Designing a nanobody against quercetin 2,3-dioxygenase

A proline, the second of two in a row, marks the site on bacterial quercetin 2,3-dioxygenase where this nanobody is modelled. All structures and effects on binding here are computational predictions, not measurements.

Target sequence: MDHGRRAPGRRRPHGGALTVAVRVVRARERYHHQTSWLSTYWHFSFDHYHDPANVAFGPLRVFNDDTVAPGTGFPPHSHADMEIVSYVLSGTLEHRDSAGHRGRIGPGELQLMSAGTGITHAESNPSATEPVHFLQVWILPRHRGRPSRWEQRALARADRAGRLLPVVGGAGAGTLAIDQDATLFLGALDPGERVGHPLDPARRAYLFVIEGGVRLDGDELLAGDQARIDGVHGLELTSTQGTELLLLDLP

Starting nanobody: QVQLQESGGGLVQPGGSLRLSCAASGFTFRNSNMSWVRQAPGEGREWVSVINGDGNNKYYVDSVKGRFTIARDNVKNTLYLLMDSLKSDDTAVYYCAKQVGEGYVDNDYYWGQGTQVTVSS

Computed backbone of the complex, before any changes:
Amino acid sequence: MDHGRRAPGRRRPHGGALTVAVRVVRARERYHHQTSWLSTYWHFSFDHYHDPANVAFGPLRVFNDDTVAPGTGFPPHSHADMEIVSYVLSGTLEHRDSAGHRGRIGPGELQLMSAGTGITHAESNPSATEPVHFLQVWILPRHRGRPSRWEQRALARADRAGRLLPVVGGAGAGTLAIDQDATLFLGALDPGERVGHPLDPARRAYLFVIEGGVRLDGDELLAGDQARIDGVHGLELTSTQGTELLLLDLP
Amino acid sequence: QVQLQESGGGLVQPGGSLRLSCAASGFTFRNSNMSWVRQAPGEGREWVSVINGDGNNKYYVDSVKGRFTIARDNVKNTLYLLMDSLKSDDTAVYYCAKQVGEGYVDNDYYWGQGTQVTVSS
């Protein structure tokens, strides 16, 4: 019966000290905040939520999973020296800012705001009837005090089918340019599909399952689960059901 | 001990002008983003304008753009709203607000007591 049931270690010995290579945080372990107009999960310390053991993962400082009621939104607020990515899962998110930028993004579309020297913006749900569900990611920039920038991009599901598609990263074809040594990938995997990602052991990876499930190193991660990964030479993900996911490769 | 005290409201005819002031104390004013927020009877709060600490980044809601000017005096620790070409739709209580930390969820702001602006023909 269950005498041999010790789970395999999730640790990967290296260099002389044991470390935990994969740290899974389950969807229900996230800090959840609910108001009349916002349901949000904060993956790191944010706003009134303060956990000194959960403030950042390398340059990744914020990962919020937000749902905003129809006809509502965030009041105008300011950022400086931060790279802010918004990715819409359903509904529509509208942006307006102090530099005169205006835009809407819908499902599968991304926005990068490089706050630089400073930008004040409001984010809202312009629909009278439908909520918006989106992810917002804040990454510390490599350089302080650069001019603010704003850019958005639409992607089709076919572009990320069966692979990890880089969508934010260094200057080049097909990505929104971020001022950080970081790459954001999106993937859409059918059941049983596998993808790999090589990773320098000195770097970090952050995985979030948007929909479905994947296996990573003996763990199954489902929608809303995340993994924080360091000290490994690469990742292999196997989709257990139809899966949408986001991967950050971080310094 | 954050304290915000608005003044300068009043009754004005359409097309008129007002200058609102907010005296601030109990915090490092020059490091804080400051807002003017208004609430008309029976309506929710509307962020009218926001200014960052050094004053070089300003935001206005569309309905006041070109008519209102936000400004700050970091020596006197005072926030201003210069309101020109006033319309009846500008009638509201105007609040000075200071954002608490970096959060923007739950309306984490310190608020003044407000100053009434009434625009009537």
């Amino acid at each position: 019966m269950d005498h041999g049931r010790r789970a395999p270690g999730r640790r990967r010995p290296h260099g002389g000290a044991l470390t935990v290579a994969v740290r899974v945080v389950r969807a229900r372990e996230r800090y959840h905040h609910q108001t009349s107009w916002l349901s949000t999960y904060w993956h790191f310390s944010f706003d009134h939520y303060h956990d000194p053991a959960n403030v950042a993962f390398g340059p990744l400082r914020v990962f919020n999973d937000d749902t905003v009621a129809p006809g509502t939104g965030f009041p105008p607020h300011s950022h400086a020296d931060m790279e802010i990515v918004s990715y819409v899962l359903s509904g529509t998110l509208e942006h307006r800012d102090s530099a005169g930028h205006r835009g809407r993004i819908g499902p599968g579309e991304l926005q990068l705001m490089s706050a630089g020297t400073g930008i004040t913006h409001a984010e809202s749900n312009p629909s009278a009837t439908e909520p918006v569900h989106f992810l917002q990611v804040w990454i510390l920039p490599r350089h302080r005090g650069r001019p603010s920038r704003w850019e958005q991009r639409a992607l089709a599901r076919a572009d990320r089918a069966g692979r990890l598609l880089p969508v934010v990263g260094g200057a080049g074809a097909g990505t929104l340019a971020i001022d950080q040594d970081a790459t954001l990938f999106l993937g859409a995997l059918d059941p049983g599909e596998r993808v790999g990602h090589p990773l320098d052991p000195a770097r970090r990876a952050y995985l979030f399952v948007i929909e479905g499930g994947v296996r990573l190193d003996g763990d199954e991660l489902l929608a809303g689960d995340q993994a924080r990964i360091d000290g490994v030479h690469g990742l292999e993900l196997t989709s257990t059901q139809g899966t949408e996911l986001l991967l950050l490769d971080l310094p | 001990q954050v304290q915000l005290q608005e003044s300068g409201g009043g009754l004005v005819q359409p097309g008129g002008s007002l200058r609102l002031s907010c005296a601030a104390s109990g915090f490092t004013f020059r490091n804080s983003n400051m807002s003017w927020v208004r609430q008309a009877p029976g309506e929710g709060r509307e962020w009218v304008s926001v200014i960052n600490g050094d004053g070089n980044n300003k935001y206005y809601v569309d309905s006041v753009k070109g008519r209102f000017t936000i400004a700050r005096d970091n020596v006197k620790n005072t926030l201003y709203l210069l309101m020109d070409s006033l319309k009846s739709d500008d009638t509201a209580v105007y609040y000075c607000a200071k954002q608490v930390g970096e959060g923007y969820v739950d309306n984490d702001y310190y608020w003044g007591q407000g100053t009434q602006v009434t625009v009537s023909s």

Numbering runs sequentially along each chain, not by an antibody scheme. The binder's Trp47, Val50 and Tyr59 gather around that proline, target Pro76, while its CDR3 loop reaches target Trp42, Phe46 and Phe74. Each round makes substitutions in the parent sequence, meaning the best nanobody so far.

Round 1. Problem: True or false: Tyr59 to Leu in CDR2, with Gly103 to Asn in CDR3, would boost affinity. Solution: False; predicted affinity falls sharply, and the parent stays. Tyr59 rests against target Pro76 and Thr120, while Gly103 grazes target Asp47. The variant cannot be placed reliably, so its contacts are unknown. Losing the broad aromatic ring may matter, but this pair cannot separate the causes.

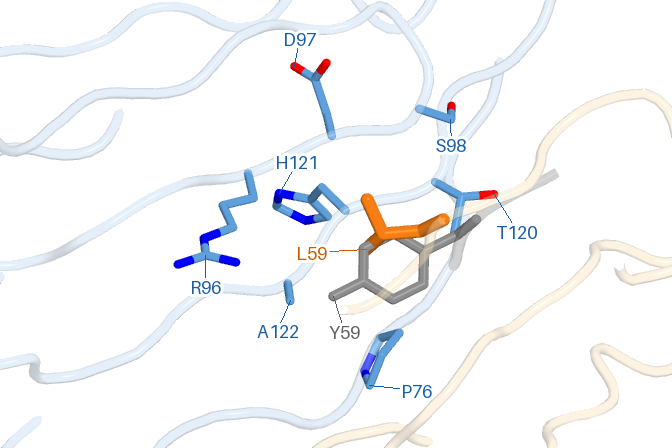
Tyr59 to Leu near target Pro76 and Thr120, with the old side chain gray, the new one orange and target residues blue. Throughout, dashed lines are the polar contacts of just the one model drawn; the description keeps to bonds found in a majority of the models.

Round 2. Problem: Judge the variant with Asn33 to Leu in CDR1 and Asp108 to Tyr in CDR3: does binding drop? Solution: Yes, predicted binding drops steeply, and both are discarded. In the parent, Asn33 brushes target Ser78 and Asp108 lies near the similarly charged target Asp47. Removing that repulsion sounds helpful, but the variant has no dependable modelled position to explain the loss.

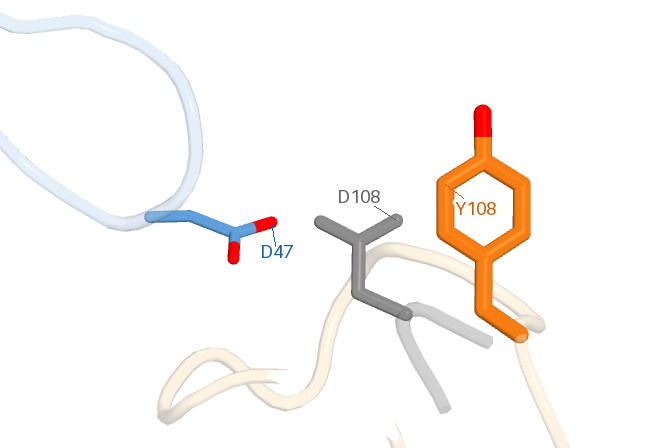
Asp108 to Tyr beside target Asp47.

Round 3. Problem: Describe how the variant with Asn57 to Thr in CDR2 binds compared with the parent sequence. Solution: It is predicted to bind about as well, and is not kept. Asn57 hydrogen-bonds to target Ser98, Thr120 and the Gly118 backbone, and touches Ile119. Threonine bonds to Thr120 and leans on Gly118, so the fuller network appears dispensable.

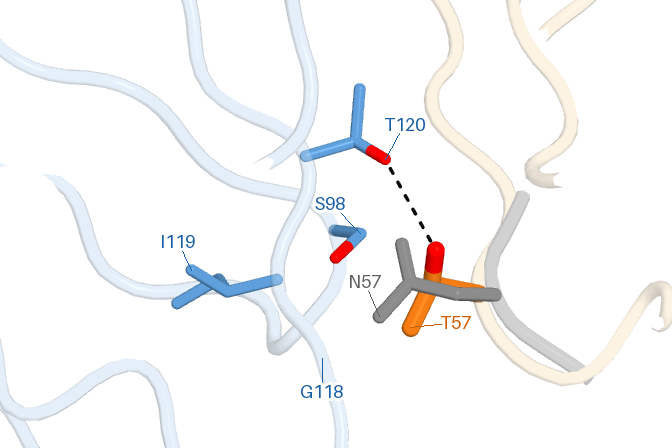
Asn57 to Thr among target Ser98, Gly118, Ile119 and Thr120.

Round 4. Problem: True or false: Asn33 to Asp would raise affinity. Solution: True, predicted affinity rises greatly, and this becomes the parent. Where asparagine only skims target Ser78, aspartate settles against it and hydrogen-bonds to its side chain and backbone. A charged carboxylate probably accepts these bonds better than an amide. Elsewhere, the binder's Gly103 backbone gains a bond to target Asp47, while Asn57 loses its bonds to target Thr120.

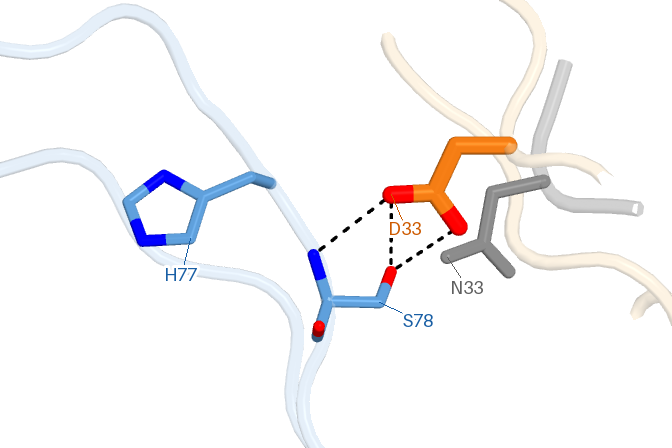
Asn33 to Asp beside target His77 and Ser78.

Round 5. Problem: Judge Asn57 to Gln together with Tyr109 to Leu in CDR3: does binding drop? Solution: Yes, computed binding drops heavily, so the parent stands. Glutamine preserves the contacts with target Ser98, Gly118 and Ile119, but leucine loses tyrosine's hold on target Pro75. The nanobody shifts, and its Tyr104 leaves target Trp138. Either the missing ring or the longer amide could be responsible.

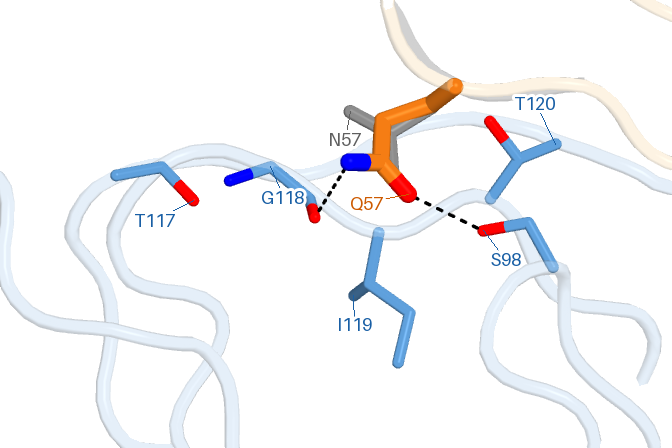
Asn57 to Gln near target Ser98, Gly118 and Ile119.

Round 6. Problem: Describe how Asn52 to Val in CDR2 changes binding relative to the parent. Solution: The variant is predicted to bind far more weakly and is dropped. Both side chains make only glancing contact with target Ser78 and Thr120. However, binder Asp33 loses its bond to the Ser78 backbone, and binder Asn57 its bond to target Ser98. Asn52 may support these polar neighbours in a way that branched, nonpolar valine cannot.

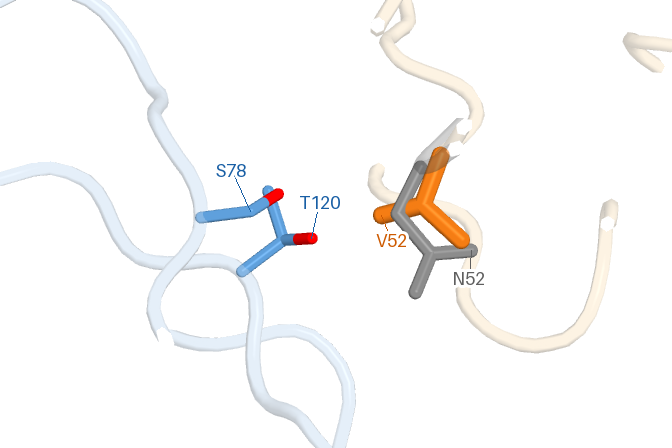
Asn52 to Val near target Ser78 and Thr120.

Round 7. Problem: True or false: Gly103 to Asn alone would boost affinity. Solution: False; predicted affinity stays about level, and glycine remains. A backbone hydrogen bond to target Asp47 gives way to contact with target Phe46 and Asp47, apparently an even trade. This points to Tyr59 to Leu as the likelier trouble in round 1, although the parent has since changed.

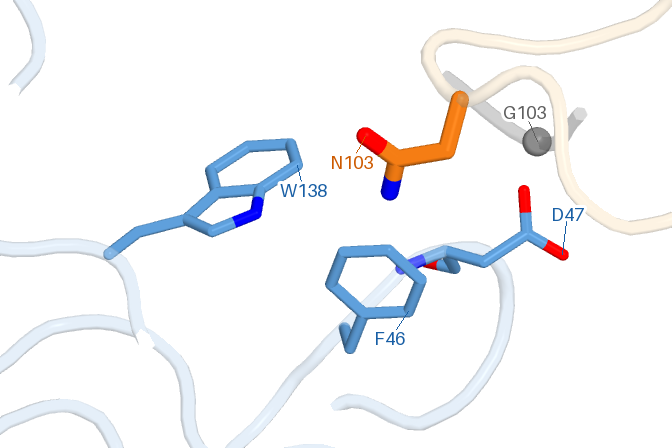
Gly103 to Asn with target Phe46, Asp47 and Trp138.

Round 8. Problem: Judge Asp33 to Asn combined with Asp106 to Ser in CDR3: does binding drop? Solution: Yes, modelled binding drops sharply, and neither is kept. Asn33 gives up the hydrogen bonds to target Ser78, while position 106 swaps a faint touch on target Trp37 for one on Asp47. Undoing round 4 plausibly explains much of the loss, though serine's share is unknown.

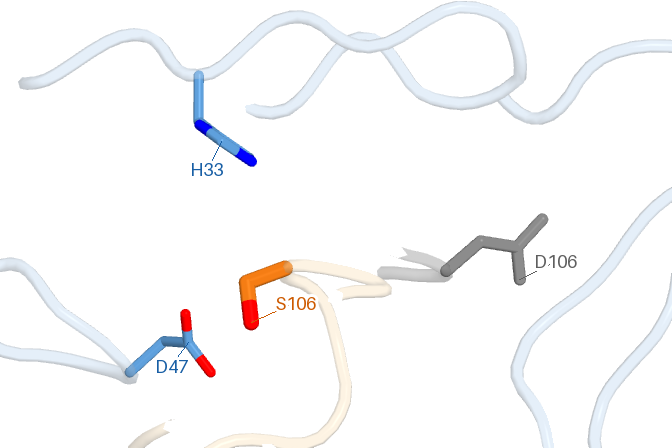
Asp106 to Ser near target His33 and Asp47, with the old binder overlaid on the new pose.

Round 9. Problem: Describe how the variant with Asn57 to Thr and, in CDR3, Gln99 to Arg compares with the parent. Solution: It is predicted to bind more tightly, and both substitutions carry forward. Thr57 trades bonds to target Ser98 and Gly118 for one to Thr120, and binder Asn56 gains a bond to the target's Thr117 backbone. Arg99, like glutamine, only grazes target His77, and also brushes Pro75. Threonine alone is neutral on an earlier parent and arginine is untested alone, so the credit goes to the pair.

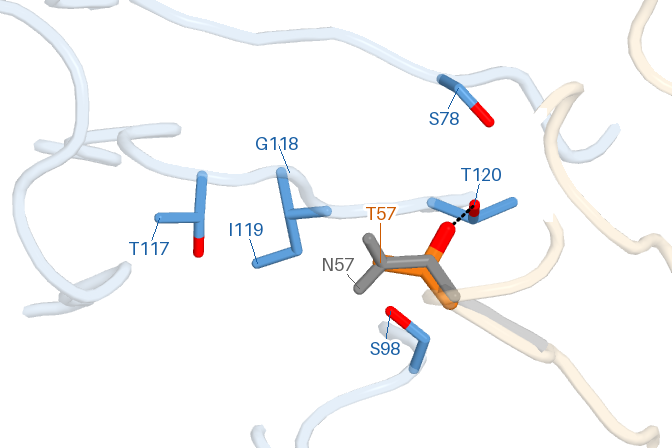
Asn57 to Thr near target Thr117, Gly118, Ile119 and Thr120.

Round 10. Problem: Judge Val50 to His plus Thr57 to Gln, both in CDR2: does binding drop? Solution: Yes, predicted binding drops a long way, and the parent stays. Histidine keeps valine's contacts with target Pro76 and Thr120 and adds a bond to the Pro76 backbone. Glutamine bonds to target Ser98 instead of Thr120. Meanwhile, binder Asp33 and Asn56 lose their bonds to the target backbone, suggesting that the added bulk disturbs the surrounding fit.

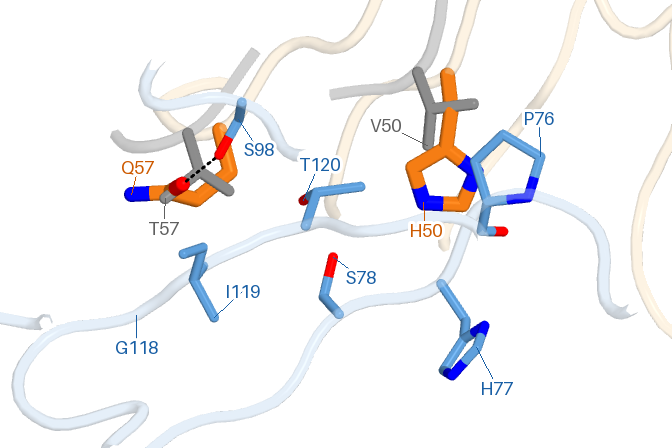
Val50 to His and Thr57 to Gln near target Pro76, Ser98 and Thr120.

Round 11. Problem: Describe how the variant with Asp33 to Gly and Val50 to Ala binds compared with the parent. Solution: It is expected to bind more weakly and is set aside. Glycine loses the hydrogen bonds to target Ser78, and alanine still meets target Pro76 but no longer reaches Thr120. Either shortening could contribute.

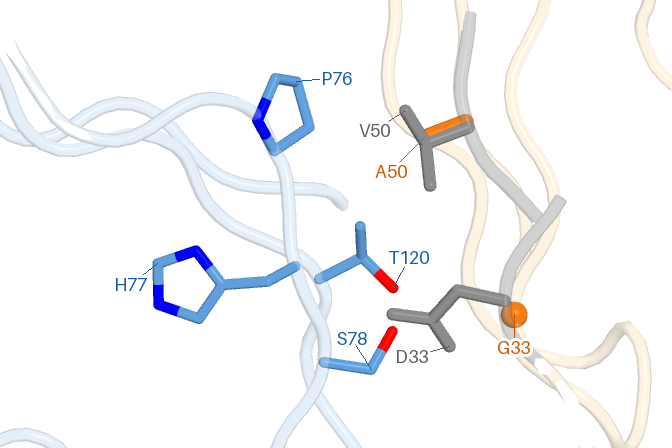
Asp33 to Gly and Val50 to Ala near target Pro76, Ser78 and Thr120.

Round 12. Problem: True or false: Val105 to Thr in CDR3 would raise affinity. Solution: False; computed affinity is about unchanged, and valine stays. Valine nestles among target Leu38, Trp42, Phe46 and Asp47, whereas the more polar threonine lies against target Thr35. Binder Tyr104 also loses contacts, but gains elsewhere, including a bond from binder Tyr59 to target Arg96, may compensate.

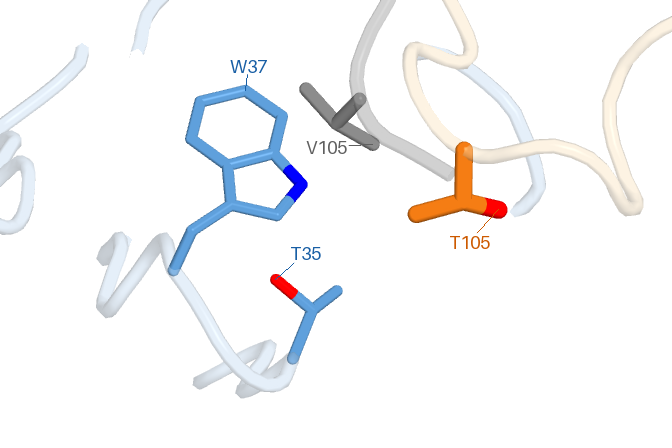
Val105 to Thr near target Thr35 and Trp37, with the old binder overlaid on the new pose.

Round 13. Problem: Judge Glu102 to Gln in CDR3: does binding drop? Solution: No, predicted binding holds steady, and the parent is retained. Both residues scarcely reach target Asp47, so charge here seems to matter little. A salt bridge from binder Asp62 to target Arg96 disappears without evident cost.

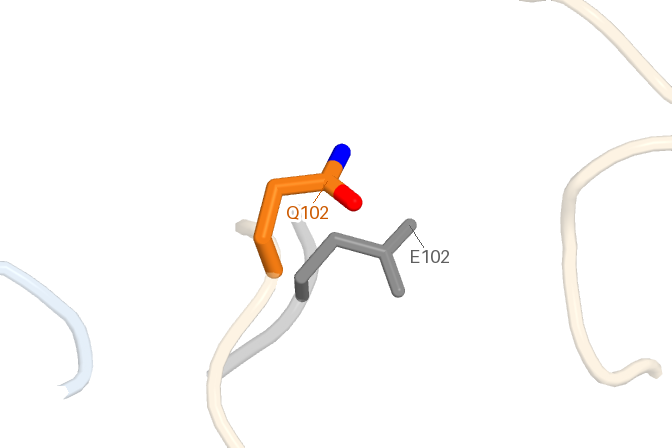
Glu102 to Gln, with no target residue close enough to draw.

Round 14. Problem: Describe how the variant with Asn107 to Leu in CDR3 compares with the parent. Solution: It is predicted to bind much as the parent does, and is not adopted. Both side chains lie against target Trp37 and Pro75, suggesting that their similar size counts for more than their polarity.

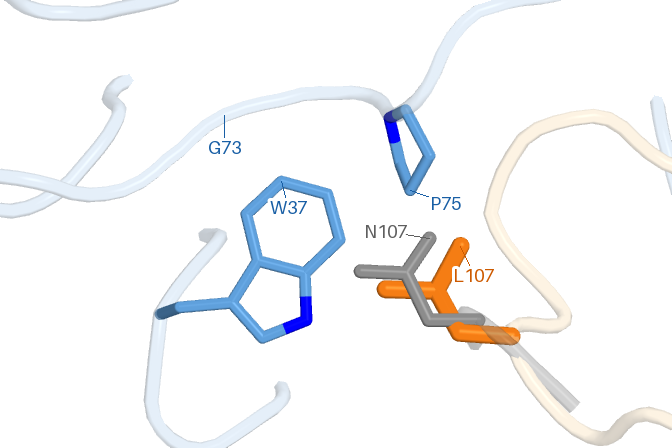
Asn107 to Leu beside target Trp37, Gly73 and Pro75.

Round 15. Problem: True or false: Asp33 to His would boost affinity. Solution: False; predicted affinity falls steeply, and aspartate stays. Histidine rests against target His77 but loses the hydrogen bonds to Ser78. Its bulky ring probably cannot reproduce the compact carboxylate's bonding geometry.

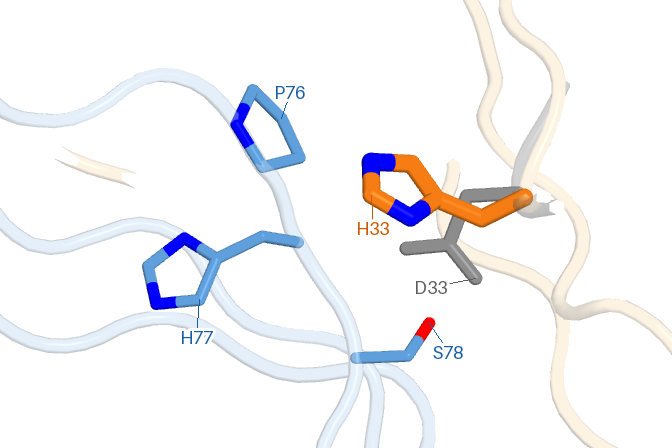
Asp33 to His near target Pro76, His77 and Ser78.

The best design comes from round 9 and carries Asn33 to Asp, Asn57 to Thr and Gln99 to Arg. Its interface is modelled with confidence, and its predicted binding is far better than the starting nanobody's.

Final sequence: QVQLQESGGGLVQPGGSLRLSCAASGFTFRNSDMSWVRQAPGEGREWVSVINGDGNTKYYVDSVKGRFTIARDNVKNTLYLLMDSLKSDDTAVYYCAKRVGEGYVDNDYYWGQGTQVTVSS

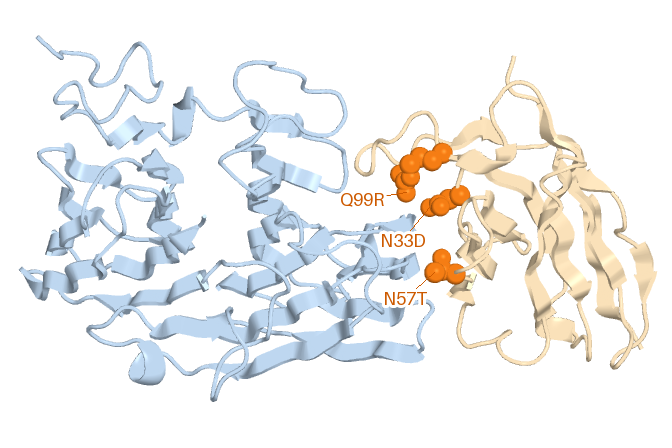
The final complex, with the target pale blue, the binder pale orange and side chains that differ from the start as orange spheres.

What does this target want from a binder? Most clearly, the predictions favor aspartate at binder position 33, hydrogen-bonded to target Ser78. They also favor Thr57, bonded to target Thr120, in combination with Arg99. Around target Pro76, the favored design keeps aromatic Trp47 and Tyr59 and compact Val50, with polar Asn52 nearby. Binder Tyr104 and Val105 cover an aromatic-rich patch, and Asp62 pairs with target Arg96 and Arg102.

Binder positions 102, 103, 105 and 107 tolerate the single substitutions tried, without predicted gain. The predictions argue against replacing Asp33 or putting valine at 52. Less certainly, since the evidence comes from pairs, they discourage resizing Val50, placing glutamine at 57, and removing the rings of Tyr59 or Tyr109.